Antibody substitutions against an HxlR-type helix-turn-helix protein

We start with an antibody Fv set against an HTH hxlR-type domain-containing protein from the Terrabacteria group. Its heavy chain lies across the target's helices, while its light chain meets a neighboring loop and strand. The structures and binding effects here may be plausible, but all are computed and none is measured.

Target sequence: MVIIYILSEGTLRFSEIRRRLPHITEANLTKDLRMLERYGVIHREVYPAVPPKVEYSLTEMGKDVLPILNSINNWAKNRGCCKSRIRIATSSTS

Starting design: VH: EVQLVESGGGLVQPGRSLKLSCLASGSTFSVKPMKWIRQAPGKGLEWVASITIFEGETYYADTVKGRFTISRDNARNTLYLQMTSLRSEDTALYYCAAVNIRLRYPTIGFWGPGTVVTVSS VL: EIVLTQSPTTMAASPGEKVTLNCLASSSVSRITWYQQKSGASPKLWIYGTSNLASGVPNRFSGSGSGTSYSLAISSMEAEDVATYYCLHYSSSLPLTFGAGTKLELK

Computed backbone of the complex, before any changes:
Amino acid sequence: MVIIYILSEGTLRFSEIRRRLPHITEANLTKDLRMLERYGVIHREVYPAVPPKVEYSLTEMGKDVLPILNSINNWAKNRGCCKSRIRIATSSTS
Amino acid sequence: EVQLVESGGGLVQPGRSLKLSCLASGSTFSVKPMKWIRQAPGKGLEWVASITIFEGETYYADTVKGRFTISRDNARNTLYLQMTSLRSEDTALYYCAAVNIRLRYPTIGFWGPGTVVTVSS
Amino acid sequence: EIVLTQSPTTMAASPGEKVTLNCLASSSVSRITWYQQKSGASPKLWIYGTSNLASGVPNRFSGSGSGTSYSLAISSMEAEDVATYYCLHYSSSLPLTFGAGTKLELK
Repeated sequence: MVIIYILSEGTLRFSEIRRRLPHITEANLTKDLRMLERYGVIHREVYPAVPPKVEYSLTEMGKDVLPILNSINNWAKNRGCCKSRIRIATSSTS
Repeated sequence: EVQLVESGGGLVQPGRSLKLSCLASGSTFSVKPMKWIRQAPGKGLEWVASITIFEGETYYADTVKGRFTISRDNARNTLYLQMTSLRSEDTALYYCAAVNIRLRYPTIGFWGPGTVVTVSS
Repeated sequence: EIVLTQSPTTMAASPGEKVTLNCLASSSVSRITWYQQKSGASPKLWIYGTSNLASGVPNRFSGSGSGTSYSLAISSMEAEDVATYYCLHYSSSLPLTFGAGTKLELK
């Protein structure tokens, strides 16, 4: 969820995503991004360069998840619970 | 197509406050990243503030940090800019802008006509 | 922070002339956006993702560049192209950075 939220602003590099998640390890961010890519939520683009440039963006399915996340966020807010951001990257991340 | 309409501009004295509003069309307002961009007379475009989707994070230009507050009311499809401690250098046409997330490379894709703020002693 | 330097500050061109406007970034960026603003009007999205024309933009416009050097070109100047053009770096992180603009006039 948080990764999807961050990518709603546009296409980002790994370091740019990590900068917005100050407590996540590189290994965990890599794992979460690969899982989101595998489930078709994000797109990973590799540009030929030395070193290679890698960017992440939401797929159309990822963009379609945003209204669903908004409904979940509104539900949690209306109950006065859960002041923290949802940090779930995907349902398959432990 | 997204339509944005700003209001609340006017003539104010330095040190005073003013609240700008921007009404957005469409039921998907809450999933649109929103910006305030200003343009001083005869000058270029200057980013002022940003708010992420939902009721998300806010970001400010250094020139307005601590004085301006961006907020959104997703139920009313309205973006706000609360301006306090206004200075003459805040005089500008203030644009409401929205990111077009459906572009292959998202960027600011929609602009309102702007509302004029004049800070004059 | 990325600083965008647009050149020239002002340019005049005759009808039919080729026009090139430049946007130089202080460090490497992935993409540049261009906005057209006519006198008295709001900016309009013109070119995004460096080279993609926004809806309704005439094919005489093109965008190119990579790294630090980007440009907007008009293959044949027309009177309706008179405007100020701004480049924008829409970064992964805020703040957003606009160039100071290039004013394009008819000679």

Numbering is sequential along each chain, and antibody residues are labeled heavy or light. Heavy Ile53 and Phe54 rest against target Tyr5, and heavy Arg102 forms salt bridges with target Glu60 and Asp64. Both chains converge on target Glu9, and light Arg31 pairs with target Glu55. This design is our first running best.

Variant 1. We put tryptophan in place of heavy Tyr105, leucine in place of light Tyr90 and aspartate in place of light Ser93. Computed binding goes down. No reliable pose emerges, so we reason from the old contacts. Light Tyr90 hydrogen-bonds to the backbone of target Glu9, which a leucine side chain cannot do. Light Ser93 bonds to target Arg19, and heavy Tyr105 has no lasting contact.

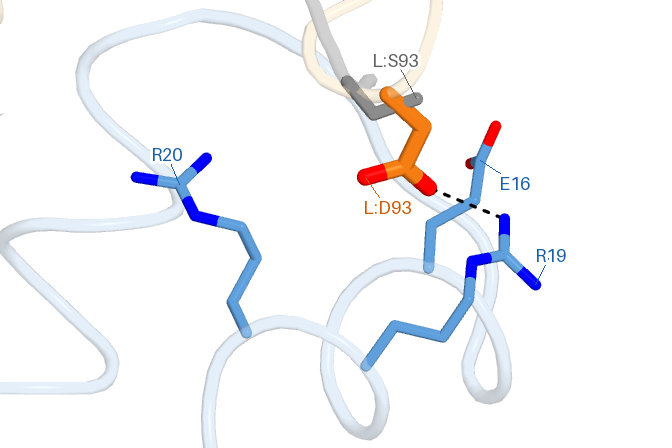
Aspartate in place of light Ser93 near target Glu16, Arg19 and Arg20, with the old side chain gray, the new one orange and target residues blue. Only one of the repeated predictions is pictured each time, with dashes for its possible hydrogen bonds; the description keeps to bonds found in a majority of the models.

Variant 2. With isoleucine in place of heavy Val99 and lysine in place of heavy Arg104, the predicted effect is about neutral, and neither is kept. Both substitutions are conservative and peripheral. Heavy position 99 only grazes target Glu9 before and after, and heavy position 104 stays out of regular contact.

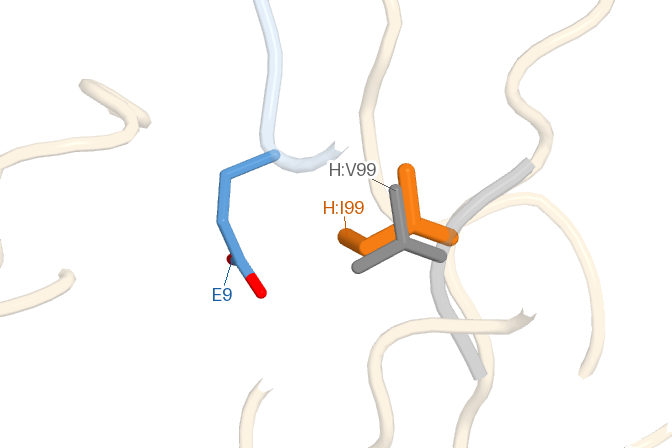
Isoleucine in place of heavy Val99, beside target Glu9.

Variant 3. Valine in place of heavy Ile53, leucine in place of heavy Phe54 and phenylalanine in place of heavy Pro106 are together predicted to diminish binding. The complex cannot be placed with confidence. Losing the ring that lies against target Tyr5, Leu69 and Asn70 may matter, as may exchanging the compact proline at target Gly10 for a bulky residue.

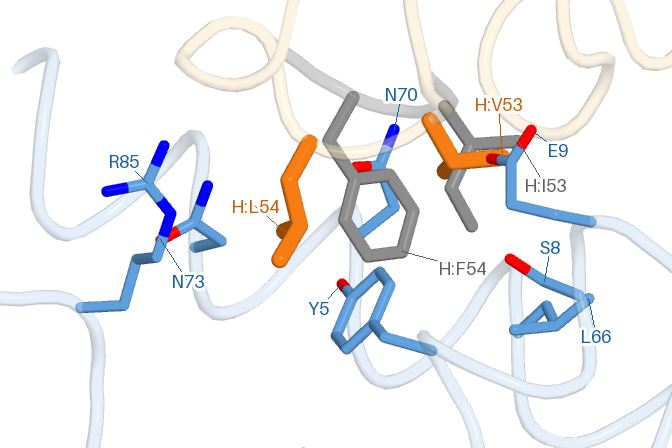
Leucine in place of heavy Phe54 and valine in place of heavy Ile53, near target Tyr5, Ser8 and Asn70.

Variant 4. Next come valine in place of heavy Ile53, histidine in place of heavy Arg102 and histidine in place of light Leu94. The predicted effect is negative, and the pose is uncertain. Heavy Arg102 is a likely cause, since a shorter, mostly neutral histidine would struggle to bridge target Glu60 and Asp64. Light Leu94 has no regular contact to lose.

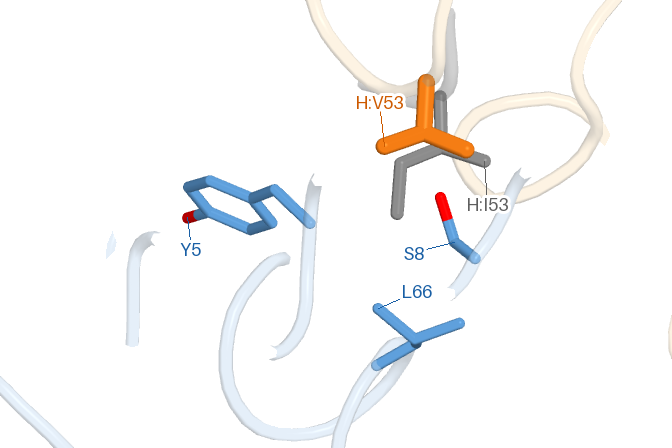
Valine in place of heavy Ile53, near target Tyr5, Ser8 and Leu66.

Variant 5. We try proline in place of heavy Lys35, tyrosine in place of heavy Phe54 and isoleucine in place of light Leu94. Computed binding goes down, with no dependable pose. Proline gives up the lysine's salt bridge to target Glu9 and may distort the antibody's own strand. The tyrosine also brings a hydroxyl toward target Leu69, but we cannot separate these effects.

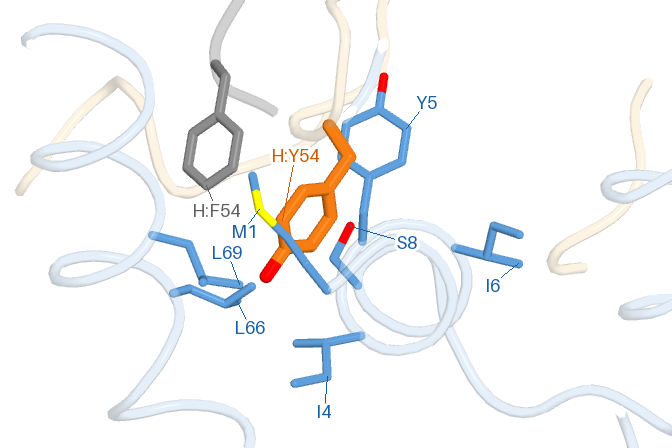
Tyrosine in place of heavy Phe54, laid onto the earlier design's pose near target Tyr5, Leu66 and Leu69.

Variant 6. Now take aspartate in place of heavy Glu55, tyrosine in place of heavy Ile101 and aspartate in place of light Ser30. The combination is predicted to boost binding and becomes the running best. Where the isoleucine offered a backbone hydrogen bond to target Lys63, the tyrosine nestles against target Ser8, Lys63 and Leu66. Light Asp30 trades a hydrogen bond to target Glu55 for salt bridges with target Arg13 and Lys53, though the acidic target Glu16 and Glu55 lie close. These gains seem to outweigh the loss of salt bridges from heavy position 55 to target Lys77 and from heavy Lys35 to target Glu9.

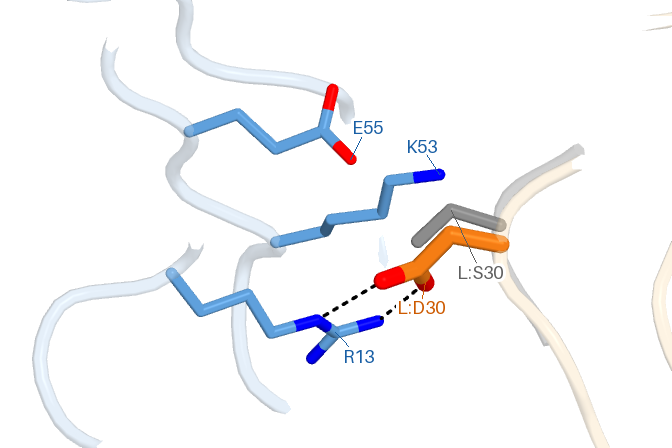
Aspartate in place of light Ser30, among target Arg13, Lys53 and Glu55.

Variant 7. For methionine in place of heavy Tyr101, asparagine in place of light Asp30 and glycine in place of light Ser92, the predicted effect is negative. No trustworthy pose is found. Methionine lacks the tyrosine's flat ring, asparagine lacks the charge for target Arg13 and Lys53, and glycine removes a side chain near target Glu9. Any of these could contribute.

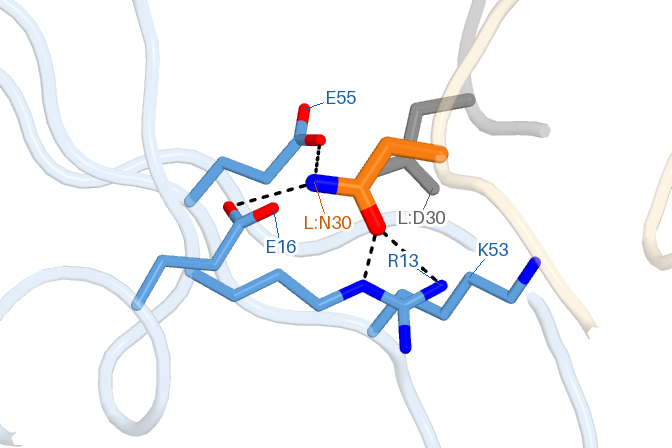
Asparagine in place of light Asp30, near target Arg13, Glu16, Lys53 and Glu55.

Variant 8. With asparagine in place of heavy Leu103 and phenylalanine in place of light Tyr90, computed binding goes down sharply. The pose is unresolved. Heavy Leu103 bonds to target Lys63 through its backbone, which asparagine could in principle also do. Phenylalanine lacks the hydroxyl that presumably holds the backbone of target Glu9, making it the likelier cause.

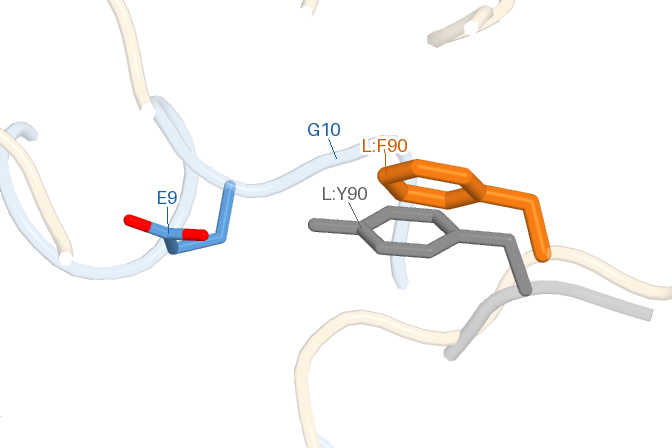
Phenylalanine in place of light Tyr90, beside target Glu9 and Gly10.

Variant 9. Here we have serine in place of heavy Ile53 and isoleucine in place of heavy Val99. The predicted effect is positive, and both carry forward. Heavy position 53 goes from leaning on target Tyr5 and Leu66 to brushing target Tyr5 and Ser8, while heavy position 99 remains marginal. Light Ser92 gains contact with target Leu12, but the contacts do not really explain the improvement.

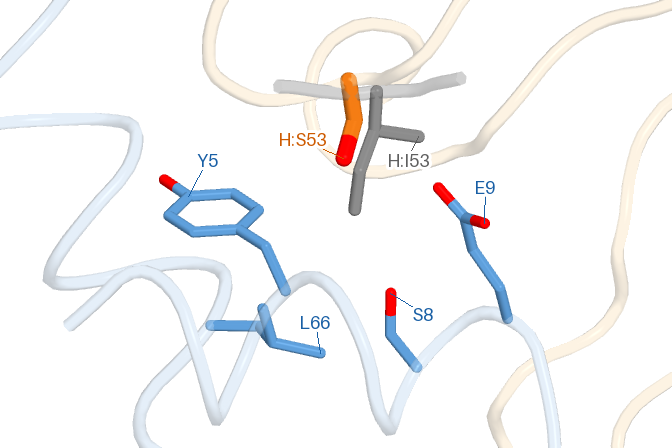
Serine in place of heavy Ile53, near target Tyr5, Ser8, Glu9 and Leu66.

Variant 10. Lysine in place of heavy Thr52, histidine in place of heavy Leu103 and leucine in place of heavy Pro106 are predicted to diminish binding greatly. We get no credible pose. The threonine and leucine make only glancing contacts, whereas the proline fits against target Ser8 and Gly10. Its ring may both suit that surface and hold the antibody loop in shape.

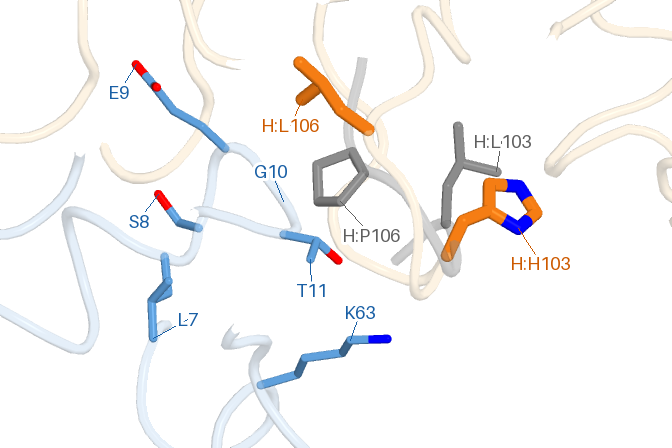
Leucine in place of heavy Pro106 and histidine in place of heavy Leu103, near target Ser8, Gly10 and Lys63.

Variant 11. We put isoleucine in place of heavy Ser53, glutamate in place of heavy Asp55 and isoleucine in place of heavy Tyr101, all as in the starting design. Computed binding goes down steeply. Heavy Ile53 again presses against target Tyr5, and heavy Glu55 recovers its salt bridge to target Lys77. But the ring against target Ser8, Lys63 and Leu66 is gone, leaving a backbone hydrogen bond. That suggests the tyrosine's packing is worth more than the recovered contacts, although it is not tested alone.

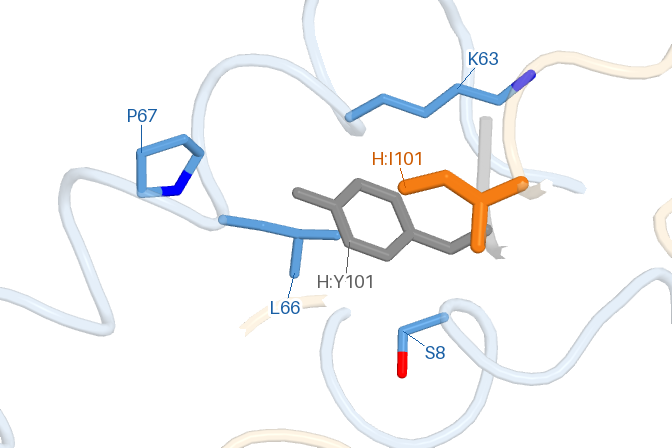
Isoleucine in place of heavy Tyr101, near target Ser8, Lys63, Leu66 and Pro67.

Variant 12. With tyrosine in place of heavy Lys32, lysine in place of heavy Arg104 and asparagine in place of heavy Tyr105, computed binding goes up. This is the new running best. Heavy Asn105 hydrogen-bonds to target Thr11, which the tyrosine simply lay against, so a small polar side chain may suit this spot. The other two positions have little or no contact before or after. Heavy Ser30 also gains a hydrogen bond to target Asn74, and heavy Pro106 reaches target Glu9.

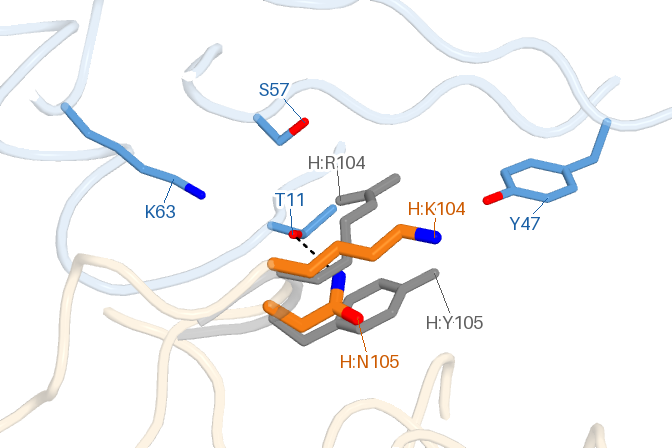
Lysine in place of heavy Arg104 and asparagine in place of heavy Tyr105, near target Thr11 and Lys63.

Variant 13. Consider proline in place of heavy Val31, lysine in place of light Arg31 and valine in place of light Tyr90. The predicted effect is strongly negative. The proline keeps target Leu66 but loses target Asn70. The lysine still pairs with target Glu55, yet drops the bond to the backbone of target Thr11 and sits near the like-charged target Lys53. Light Val90 lets go of target Glu9 altogether. The weakened hold on this stretch of target backbone probably matters.

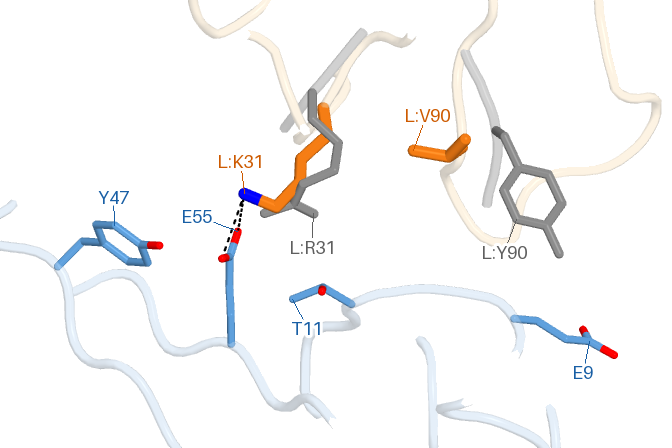
Lysine in place of light Arg31 and valine in place of light Tyr90, near target Glu9, Thr11 and Glu55.

Variant 14. Serine in place of light Asp30, together with leucine in place of light Ser91, is predicted to diminish binding. The new serine bonds to target Glu55 but gives up the salt bridges with target Arg13 and Lys53. The leucine loses the old serine's hydrogen bond to target Glu16. Light Arg31 also releases the backbone of target Thr11, suggesting that this polar network works as a unit.

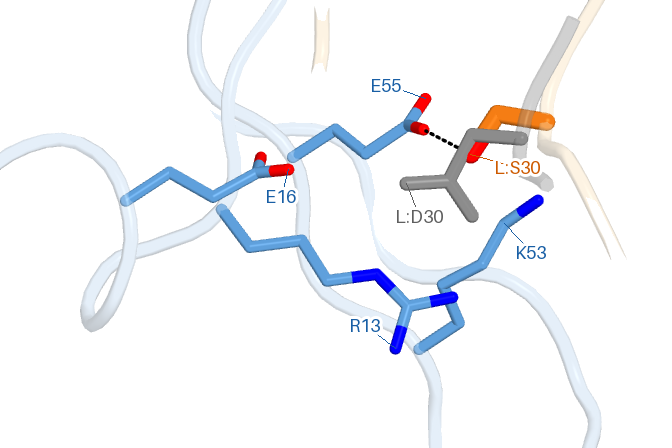
Serine in place of light Asp30, among target Arg13, Glu16, Lys53 and Glu55.

Variant 15. We put methionine in place of heavy Val31, glutamate in place of heavy Thr52 and aspartate in place of heavy Arg102. Computed binding goes down a long way, and no convincing pose appears. Aspartate would face target Glu60 and Asp64 with their own charge, likely turning attraction into repulsion. The glutamate adds an acid near target Glu9, and methionine may fit target Leu66 and Asn70 less well than valine.

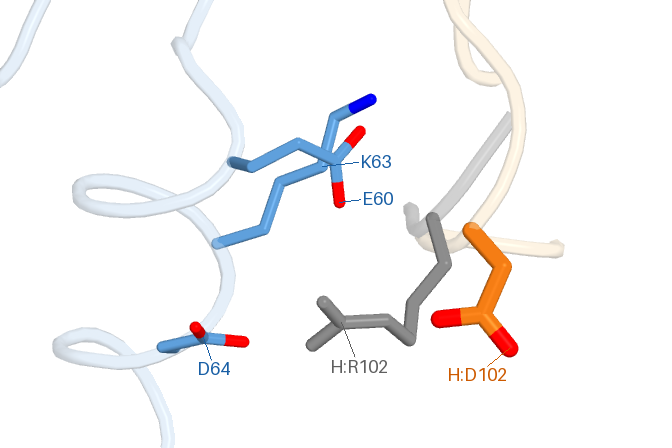
Aspartate in place of heavy Arg102, laid onto the earlier design's pose near target Glu60, Lys63 and Asp64.

Variant 16. For isoleucine in place of heavy Tyr59, arginine in place of heavy Tyr101 and histidine in place of heavy Leu103, the predicted effect is strongly negative. The placement is uncertain. Heavy Tyr59 only skims target Arg20, and heavy Leu103 bonds through its backbone. The arginine is easier to interpret, as it removes the ring from target Leu66 and brings positive charge toward target Lys63.

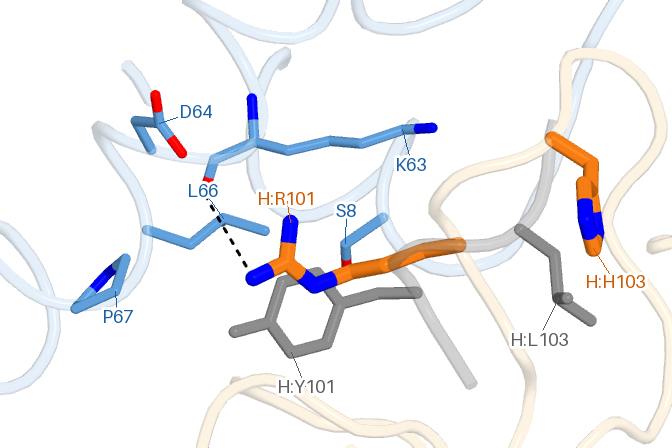
Arginine in place of heavy Tyr101 and histidine in place of heavy Leu103, near target Ser8, Lys63 and Leu66.

The best design overall is variant 12, which also carries the substitutions of variants 6 and 9. Its interface is modelled with confidence, and its predicted binding is far better than that of the starting design.

Final design: VH: EVQLVESGGGLVQPGRSLKLSCLASGSTFSVYPMKWIRQAPGKGLEWVASITSFDGETYYADTVKGRFTISRDNARNTLYLQMTSLRSEDTALYYCAAINYRLKNPTIGFWGPGTVVTVSS VL: EIVLTQSPTTMAASPGEKVTLNCLASSSVDRITWYQQKSGASPKLWIYGTSNLASGVPNRFSGSGSGTSYSLAISSMEAEDVATYYCLHYSSSLPLTFGAGTKLELK

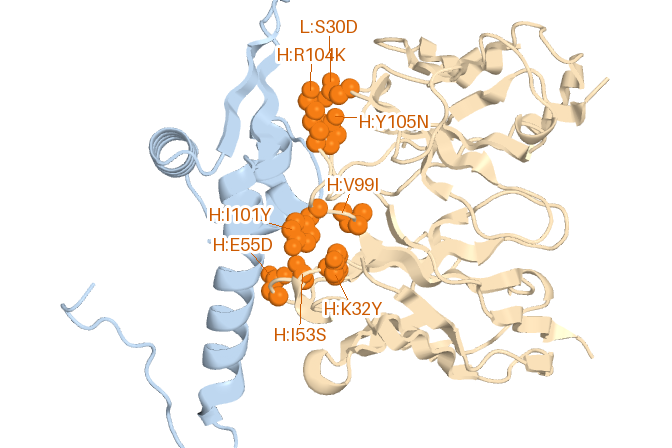
The whole final complex, with the target pale blue, the binder pale orange and side chains that differ from the start as orange spheres.

So what does this target want? Since the substitutions came in groups, each preference is an inference. The predictions favor an aromatic ring at heavy 101 against target Ser8, Lys63 and Leu66, with arginine beside it at heavy 102 for target Glu60 and Asp64. They favor heavy Phe54 at target Tyr5, and compact heavy Val31 and Pro106 at target Leu66 and Gly10. Polar partners complete the interface: light Tyr90 for the backbone of target Glu9, heavy Asn105 and light Arg31 for target Thr11, light Ser91 for target Glu16, and an acid at light 30 for target Arg13 and Lys53. Heavy 53 can be small, and the salt bridge to target Lys77 appears dispensable. The predictions argue against removing the hydroxyl at light 90, the ring at heavy 101, the proline at heavy 106, or the charges at heavy 102 and light 30.